The binder, an antibody Fv, covered a patch of helices and connecting loops on a HigA family addiction module antitoxin from Nostocales. Aliphatic and aromatic side chains lay there among charged and polar ones. Every structure and outcome described here was computed, and none was measured.

Target sequence: MSHKLAPARVPTPGKILNRELEARAWTQKDLAQIMSRPVQAINGIIRGSEQITPETAIELSQALGTSAEFWRNLEAKYRLHVARKENKEYDLGQ

Starting design: VH: EVQLVQSGAEVKKPGESLKISCKGSGYDFKLDFIGWVRQMPGKGLEWMGIILLKNGFTRYSPSFQGQVTISADKSITTAYLQWSSLKASDTAMYYCARVGYFYDPSQLHWGQGTLVTVSS VL: DIVMTQTPLSSPVTLGQPASISCRSSQSLELADGRNMLYWLQQRPGQPPRLLIYEASKRASGVPDRFSGSGAGTDFTLKISRVEAEDVGVYYCMQTLSIPSTFGGGTKVEIK

Predicted complex (target, then binder):
């Protein structure tokens, strides 16, 4: 029953960020310039190697027009999804 | 109250240079985008480009890339639009517009307009 | 660039009658959070443009409730429920999803 109510997959925050850039026809460099951040920081979020911190969520909201809460909630949902997947694999492997 | 005050009307000849200004005032803005809009006589509105005051990030509409220069002086909250060599086809009303912070899209403010007339 | 197509080009209307203006975009204007980045502007004769509607359906401060916006994605409508003399002018839709922004071609609303 619980699996029927849970999403089949949860997109990474980076995947959503990349879609927002594509919709605007912005490059990662454009976003980095708007945010006054190194392009490597944007790339890290896109690739999933860096999490969206509260500070970054605020900067994204100012640059993209989506709320800081939107980005925070995306990150939280993804982290919870990863944690639930890891607990399931641990139970099965033991 | 947010206000945008533009420099006065200009009458110029083809080949002359021109720089017009848009001075903003009002509340504290972290991301203060100022854009320039052309309205040719009897025609609609066309975005020319935008600038972010805090760091000078600019983006032009394709038909205006290389035709004009958009710049700013953030110490006096002023954006500029300039031509190195005016053409008669540059005769138009030019508006500046402040597009509010992206998380407050209710904020869109306009200058009063600057009429530029270019004739031989 | 995102192309914005407005219809009609001209809307002569009897005082007190409704007016309806259509705007279609070449791609969806919907953000990931569900908002549509579509603005409606009014330009009265001899004046700069002014904001009427933001996010497709939200009235800007001081805009009378006879103005309403609707639609999502690629299809949007501005309605004036009862046209008044002060509503004469040109109305534009404008997208702010991408840089540069783009305008529709405008719709002239006039009495009679």
């Amino acid at each position: 029953m619980s699996h029927k109510l849970a999403p089949a997959r949860v997109p990474t925050p980076g995947k959503i960020l990349n879609r927002e850039l594509e919709a605007r026809a912005w490059t990662q460099k454009d976003l980095a310039q708007i945010m006054s951040r190194p392009v490597q920081a944007i790339n890290g979020i896109i690739r999933g190697s860096e999490q969206i911190t509260p500070e970054t969520a605020i900067e994204l909201s100012q640059a993209l027009g989506t709320s800081a809460e939107f980005w925070r909630n995306l990150e939280a949902k993804y982290r919870l999804h990863v944690a639930r997947k890891e607990n399931k694999e641990y139970d099965l492997g033991q | 109250e947010v206000q945008l005050v533009q420099s006065g009307a200009e009458v110029k000849k083809p080949g002359e240079s021109l720089k017009i200004s848009c001075k903003g005032s009002g509340y504290d803005f972290k991301l203060d985008f100022i854009g320039w809009v052309r309205q040719m006589p009897g025609k609609g509105l066309e975005w020319m480009g935008i600038i972010l005051l805090k760091n000078g990030f600019t983006r032009y509409s394709p038909s205006f890339q290389g035709q004009v220069t958009i710049s700013a002086d953030k110490s006096i909250t002023t954006a500029y639009l300039q031509w190195s060599s005016l053409k008669a086809s540059d005769t138009a009303m030019y508006y500046c517009a402040r597009v509010g912070y992206f998380y407050d899209p209710s904020q869109l403010h306009w200058g009063q307009g600057t009429l530029v007339t270019v004739s031989s | 660039d995102i192309v914005m197509t407005q219809t009609p080009l001209s809307s002569p209307v009897t005082l007190g009658q409704p007016a309806s203006i259509s705007c279609r975009s070449s791609q969806s204007l919907e953000l990931a959070d569900g908002r549509n980045m579509l603005y409606w502007l009014q330009q009265r004769p001899g004046q700069p443009p002014r904001l009427l509607i933001y996010e497709a359906s939200k009235r800007a401060s001081g805009v009378p409730d006879r103005f309403s916006g609707s639609g999502a994605g690629t299809d949007f409508t501005l309605k004036i429920s009862r046209v008044e003399a002060e509503d004469v002018g040109v109305y534009y839709c404008m997208q702010t999803l991408s840089i540069p922004s783009t305008f529709g071609g405008g719709t002239k609303v006039e009495i009679k």

Binder residues carry H: for the heavy chain or L: for the light chain, and target residues have no prefix. Numbering is sequential along each chain. Each variant was made from and compared with the reference, the best design so far, initially the starting design.

## Variant 1

H:L31N and H:F102T made two hydrophobic positions polar. H:Leu31 in CDR-H1 had rested against Gln62, and H:Phe102 in CDR-H3 against Gln62 through Gly65. The ranking hardly moved. H:Asn31 only grazed Gln62, and H:Thr102 grazed Gln62 and Gly65, suggesting that the original packing was dispensable.

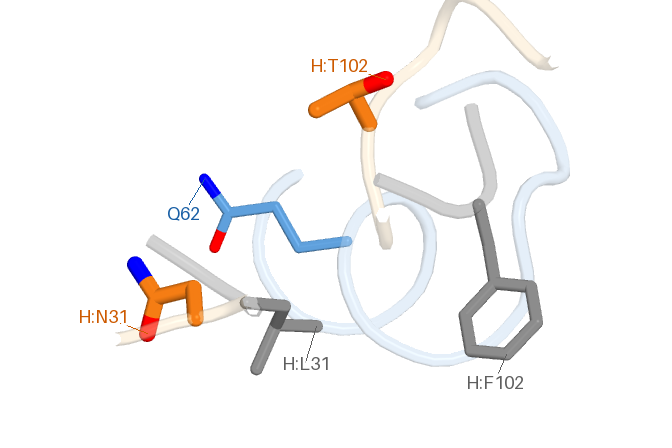
H:L31N and H:F102T near Gln62, with the old binder laid onto the new pose, old side chains gray, new ones orange and target residues blue. These views use one predicted model apiece and draw its polar contacts as dashes; the text follows the consensus of the predictions, so the two can differ.

## Variant 2

In CDR-L3, L:S98G and L:I99P replaced a serine that brushed Arg24 and an isoleucine lying against Trp26. The pair was predicted to be harmless. L:Pro99 still met Trp26, plausibly because proline also offers a nonpolar surface. Elsewhere, H:Phe102 let go of Leu64, and H:Tyr103 of Gln62.

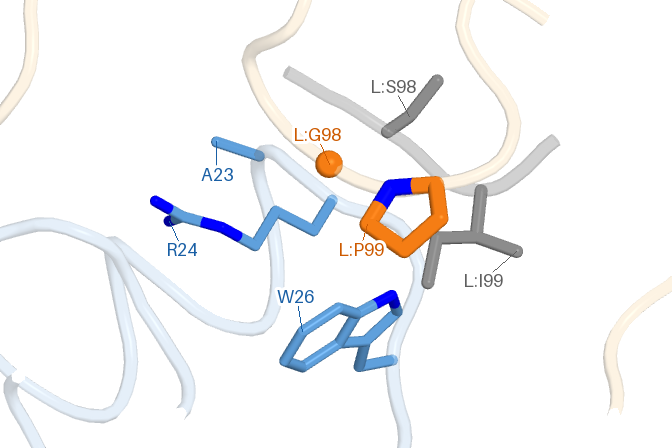
L:S98G and L:I99P beside Ala23, Arg24 and Trp26.

## Variant 3

H:N55Y and L:D33Y introduced tyrosines. H:Asn55 in CDR-H2 had hydrogen-bonded to Ser36 and the Gln33 backbone, while L:Asp33 in CDR-L1 had touched Thr66 and Phe70. The variant ranked far lower. It could not be placed reliably on the target. Lost hydrogen bonds or crowding by either ring may have been responsible.

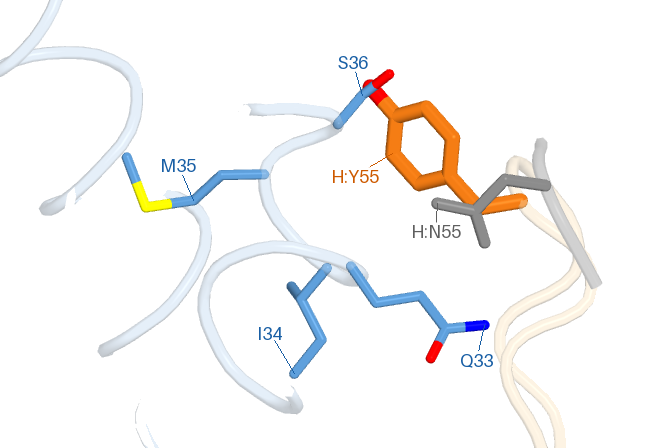
H:N55Y with Gln33, Ile34, Met35 and Ser36.

## Variant 4

H:L31F enlarged the leucine on Gln62, and H:F57S removed a CDR-H2 ring that covered Gln33 and Ile34. A large predicted loss followed, with no dependable binding geometry. Uncovering hydrophobic Ile34 was a plausible cause, although the substitutions were not separated.

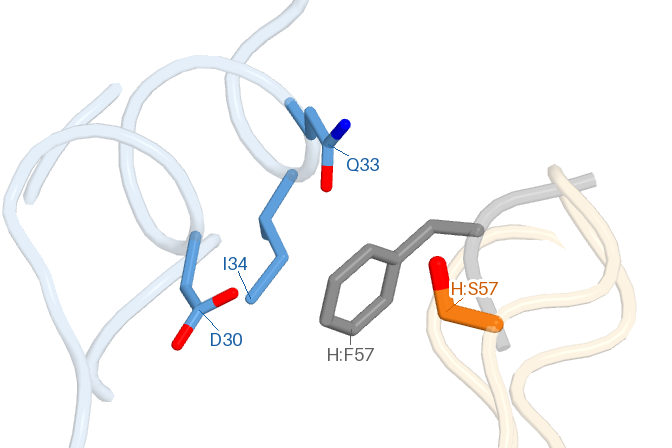
H:F57S near Asp30, Gln33 and Ile34.

## Variant 5

H:F57S again took the ring off Gln33 and Ile34, now with H:Y103A, which shortened a CDR-H3 tyrosine resting on Gln62. This was computed to be strongly unfavorable, and the pose was uncertain. As the substitution shared with variant 4, H:F57S became the likelier culprit.

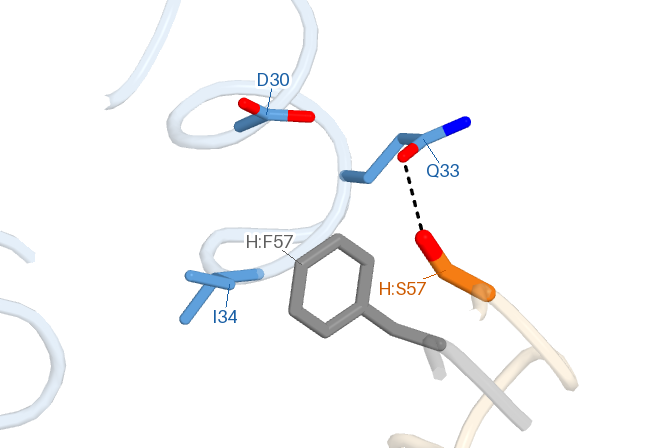
H:F57S with Asp30, Gln33 and Ile34.

## Variant 6

L:A32N and L:R35T altered CDR-L1. L:Ala32 had nestled against Glu20 and Phe70, its backbone hydrogen-bonded to Glu20, and L:Arg35 had bonded to the Gly65 backbone. The pair was predicted to diminish binding. L:Asn32 hydrogen-bonded to Glu20 but lost the packing, and L:Thr35, probably too short, made no lasting contact. Either loss could have mattered.

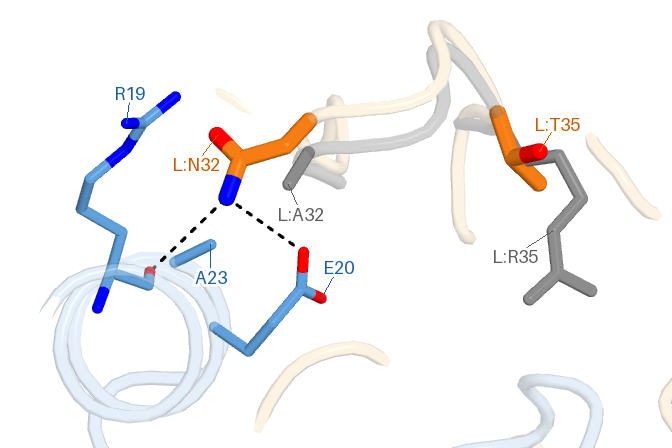
L:A32N and L:R35T near Arg19, Glu20 and Ala23, with the old binder laid onto the new pose.

## Variant 7

L:Q27F replaced a CDR-L1 glutamine hydrogen-bonded to the Ala23 backbone, and L:A32R replaced the alanine on Glu20 and Phe70. The variant ranked about level with the reference. L:Phe27 merely skimmed Glu22 and Ala23, while L:Arg32 formed a salt bridge with Glu20 that may have offset the lost hydrogen bonds.

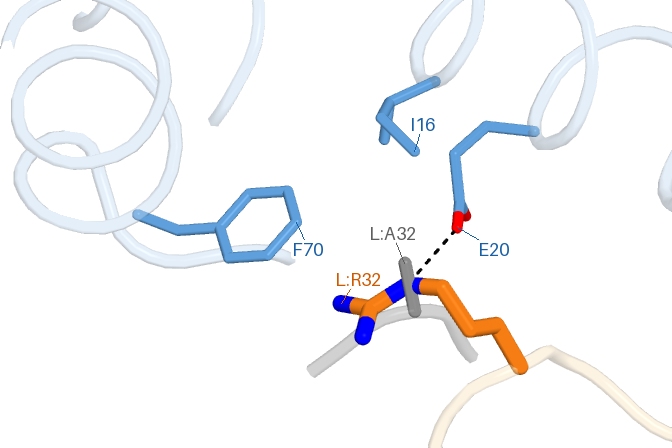
L:A32R beside Ile16, Glu20 and Phe70.

## Variant 8

L:D33L changed the aspartate on Thr66 and Phe70, and L:L97N the CDR-L3 leucine on Ala23 and Arg24. The computed effect was neutral. L:Leu33 kept both partners and added Glu20, so charge seemed unnecessary there. L:Asn97 traded packing for a hydrogen bond to the Ala23 backbone, perhaps an even exchange.

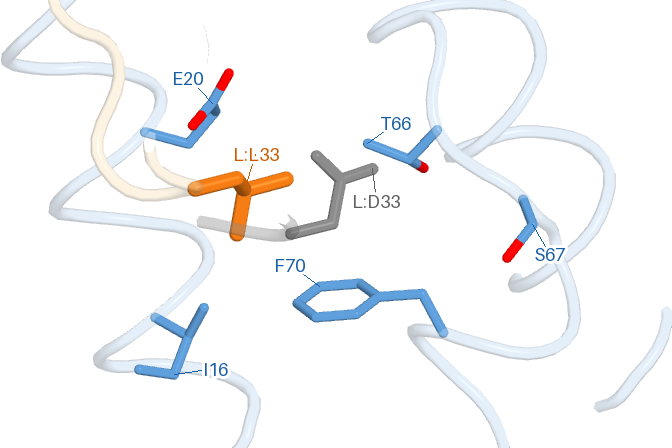
L:D33L among Ile16, Glu20, Thr66, Ser67 and Phe70.

## Variant 9

H:T58K changed a CDR-H2 residue with no stable target contact, and H:Y103D replaced the tyrosine on Gln62. Neither gain nor loss was predicted. Neither new residue engaged the target, which suggested that H:Tyr103 was expendable and strengthened the case against H:F57S in variant 5.

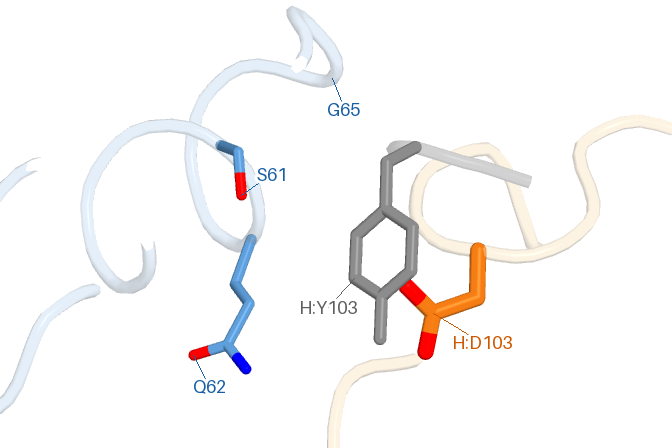
H:Y103D near Ser61, Gln62 and Gly65.

## Variant 10

H:R59Q replaced a CDR-H2 arginine salt-bridged to Asp30, and L:Q27W the glutamine bonded to Ala23. Together they were predicted to be harmless. Both new residues only brushed those partners, and L:Ala32 lost its hydrogen bond to Glu20. The salt bridge thus appeared not to be essential.

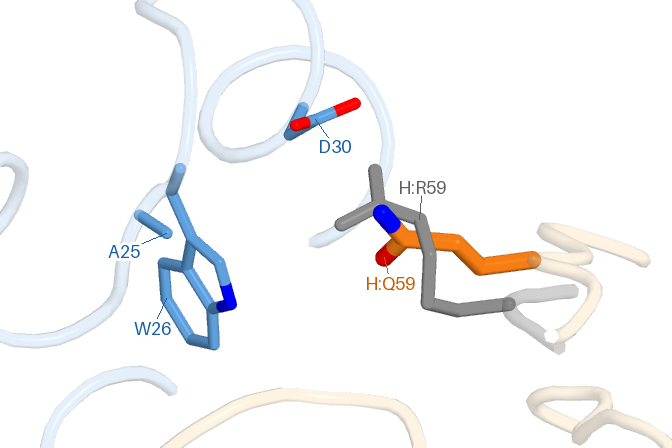
H:R59Q with Ala25, Trp26 and Asp30.

## Variant 11

H:R59H changed the arginine paired with Asp30, and L:S98E the serine just touching Arg24. The predicted loss was large, and no trustworthy pose emerged. Since glutamine had been tolerated at H:59, the histidine ring or the new negative charge seemed a better explanation than the missing salt bridge.

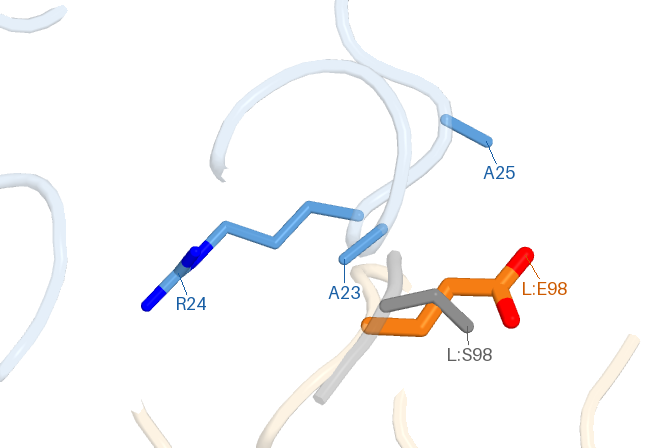
L:S98E beside Ala23, Arg24 and Ala25.

## Variant 12

H:Y101F removed a hydroxyl from a CDR-H3 residue without steady contacts, and L:L31T shortened a CDR-L1 leucine lying on Thr66. The variant ranked higher, and both substitutions entered the reference. H:Phe101 remained unengaged, and L:Thr31 lightly touched Glu20, Arg24 and Thr66. H:Phe33 now met Ile34, but it had also done so in neutral variant 8, so the contacts left the gain unexplained.

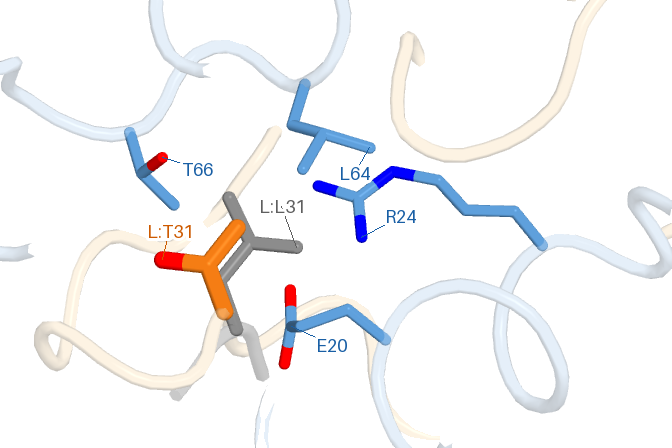
L:L31T among Glu20, Arg24, Leu64 and Thr66.

## Variant 13

In CDR-H2, H:L52Q and H:F57R replaced residues that lay against Ile34, the phenylalanine also against Gln33. They were predicted to diminish binding sharply. The pose was unresolved, but polar and charged side chains probably made poor partners for Ile34, consistent with both H:F57S variants.

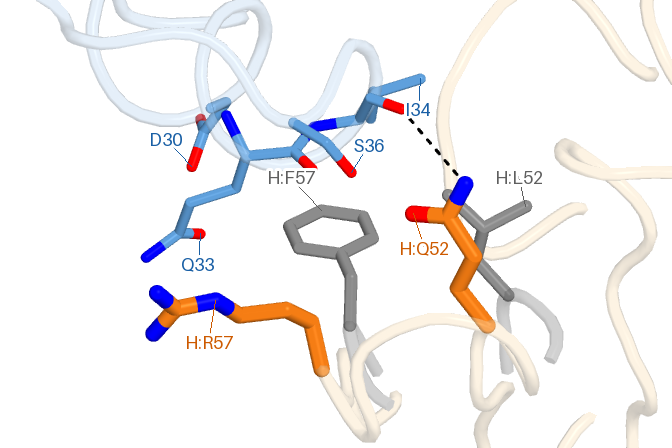
H:L52Q and H:F57R near Asp30, Gln33, Ile34 and Ser36.

## Variant 14

H:F101V shrank the unengaged phenylalanine, and L:Q27R replaced the glutamine bonded to Ala23. The ranking was essentially unchanged. H:Val101 grazed Gly65, and L:Arg27 grazed Glu22 and Ala23. As in variants 7 and 10, the glutamine's hydrogen bond seemed to matter little.

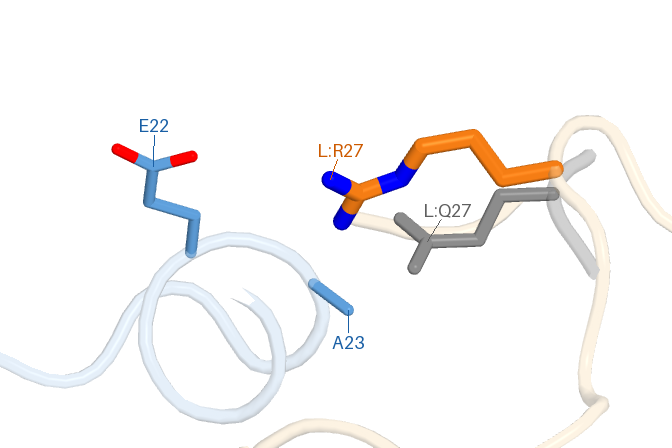
L:Q27R beside Glu22 and Ala23.

## Variant 15

H:K54Y replaced a CDR-H2 lysine hydrogen-bonded to the Ile34 backbone, and H:R59Y the arginine paired with Asp30. The combination was computed to be highly unfavorable. H:Tyr54 scarcely reached Ser36, and H:Tyr59 held no contact. The lost backbone bond may have mattered, or a ring may have fitted poorly at H:59, as suspected in variant 11.

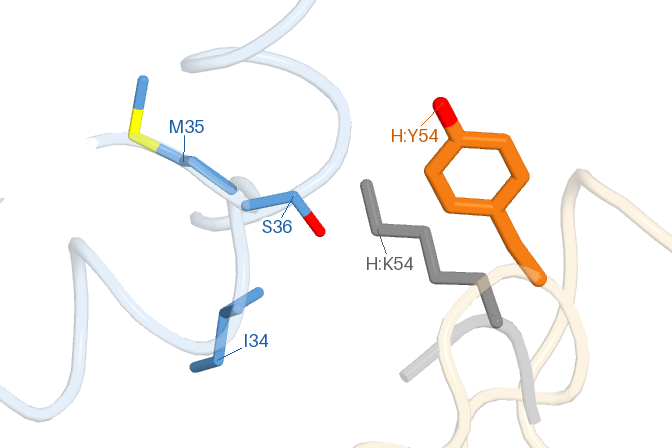
H:K54Y with Ile34, Met35 and Ser36.

## Variant 16

H:F33W enlarged the CDR-H1 ring on Ile34, and L:S98Q lengthened a serine that by then hydrogen-bonded to the Arg24 backbone. The pair was predicted to boost binding, and both were kept. H:Trp33 stayed on Ile34, while L:Gln98 bonded to the Ala23 backbone and lay along Arg24. H:Phe57 gained contact with Asp30, and L:Leu97 with Ala23. Fuller packing may have outweighed a new close approach between positively charged L:Arg35 and Arg24.

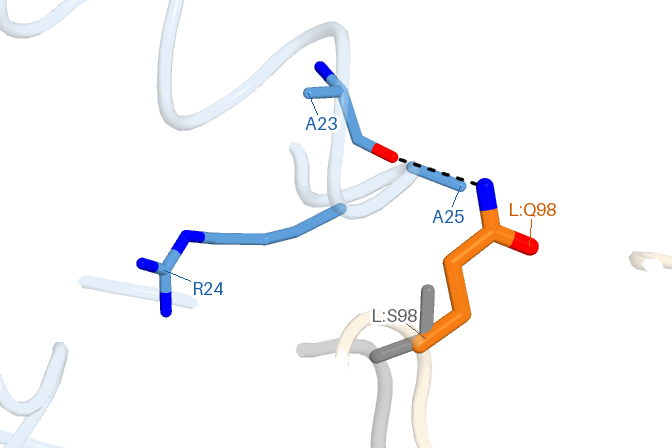
L:S98Q beside Ala23, Arg24 and Ala25.

## Final design

Variant 16 was the best overall, carrying H:F33W, H:Y101F, L:L31T and L:S98Q. It ranked far higher than the starting design, and its interface was predicted with moderate confidence.

Final sequence: VH: EVQLVQSGAEVKKPGESLKISCKGSGYDFKLDWIGWVRQMPGKGLEWMGIILLKNGFTRYSPSFQGQVTISADKSITTAYLQWSSLKASDTAMYYCARVGFFYDPSQLHWGQGTLVTVSS VL: DIVMTQTPLSSPVTLGQPASISCRSSQSLETADGRNMLYWLQQRPGQPPRLLIYEASKRASGVPDRFSGSGAGTDFTLKISRVEAEDVGVYYCMQTLQIPSTFGGGTKVEIK

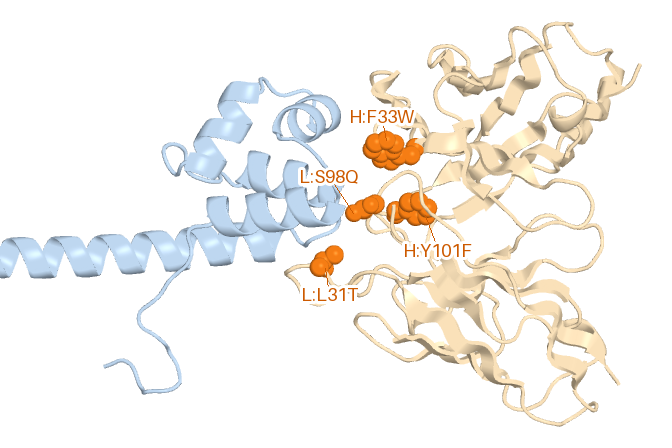
The final complex, with the target pale blue, the binder pale orange and side chains that differ from the start as orange spheres.

## What the predictions favored

Substitutions came in pairs, so preferences at single positions remained inferences. The predictions most clearly favored hydrophobic cover for Ile34, supplied by H:Phe57, H:Leu52 and H:Trp33. Beside these, polar H:Lys54 and H:Asn55 hydrogen-bonded to the target backbone, the latter also to Ser36.

On the light chain, the favored design had neutral L:Gln98 at Ala23 and Arg24, a nonpolar L:99 on Trp26, a small threonine at L:31 and the long L:Arg35 reaching the Gly65 backbone. Alanine or arginine at L:32 suited Glu20. L:27, H:102 and H:103 tolerated changes despite contacting the target.

The predictions argued against polar replacements around Ile34, especially at H:57, and against combining L:A32N with L:R35T. Less certainly, they disfavored tyrosine at H:54, H:55 or L:33, rings at H:59 and glutamate at L:98.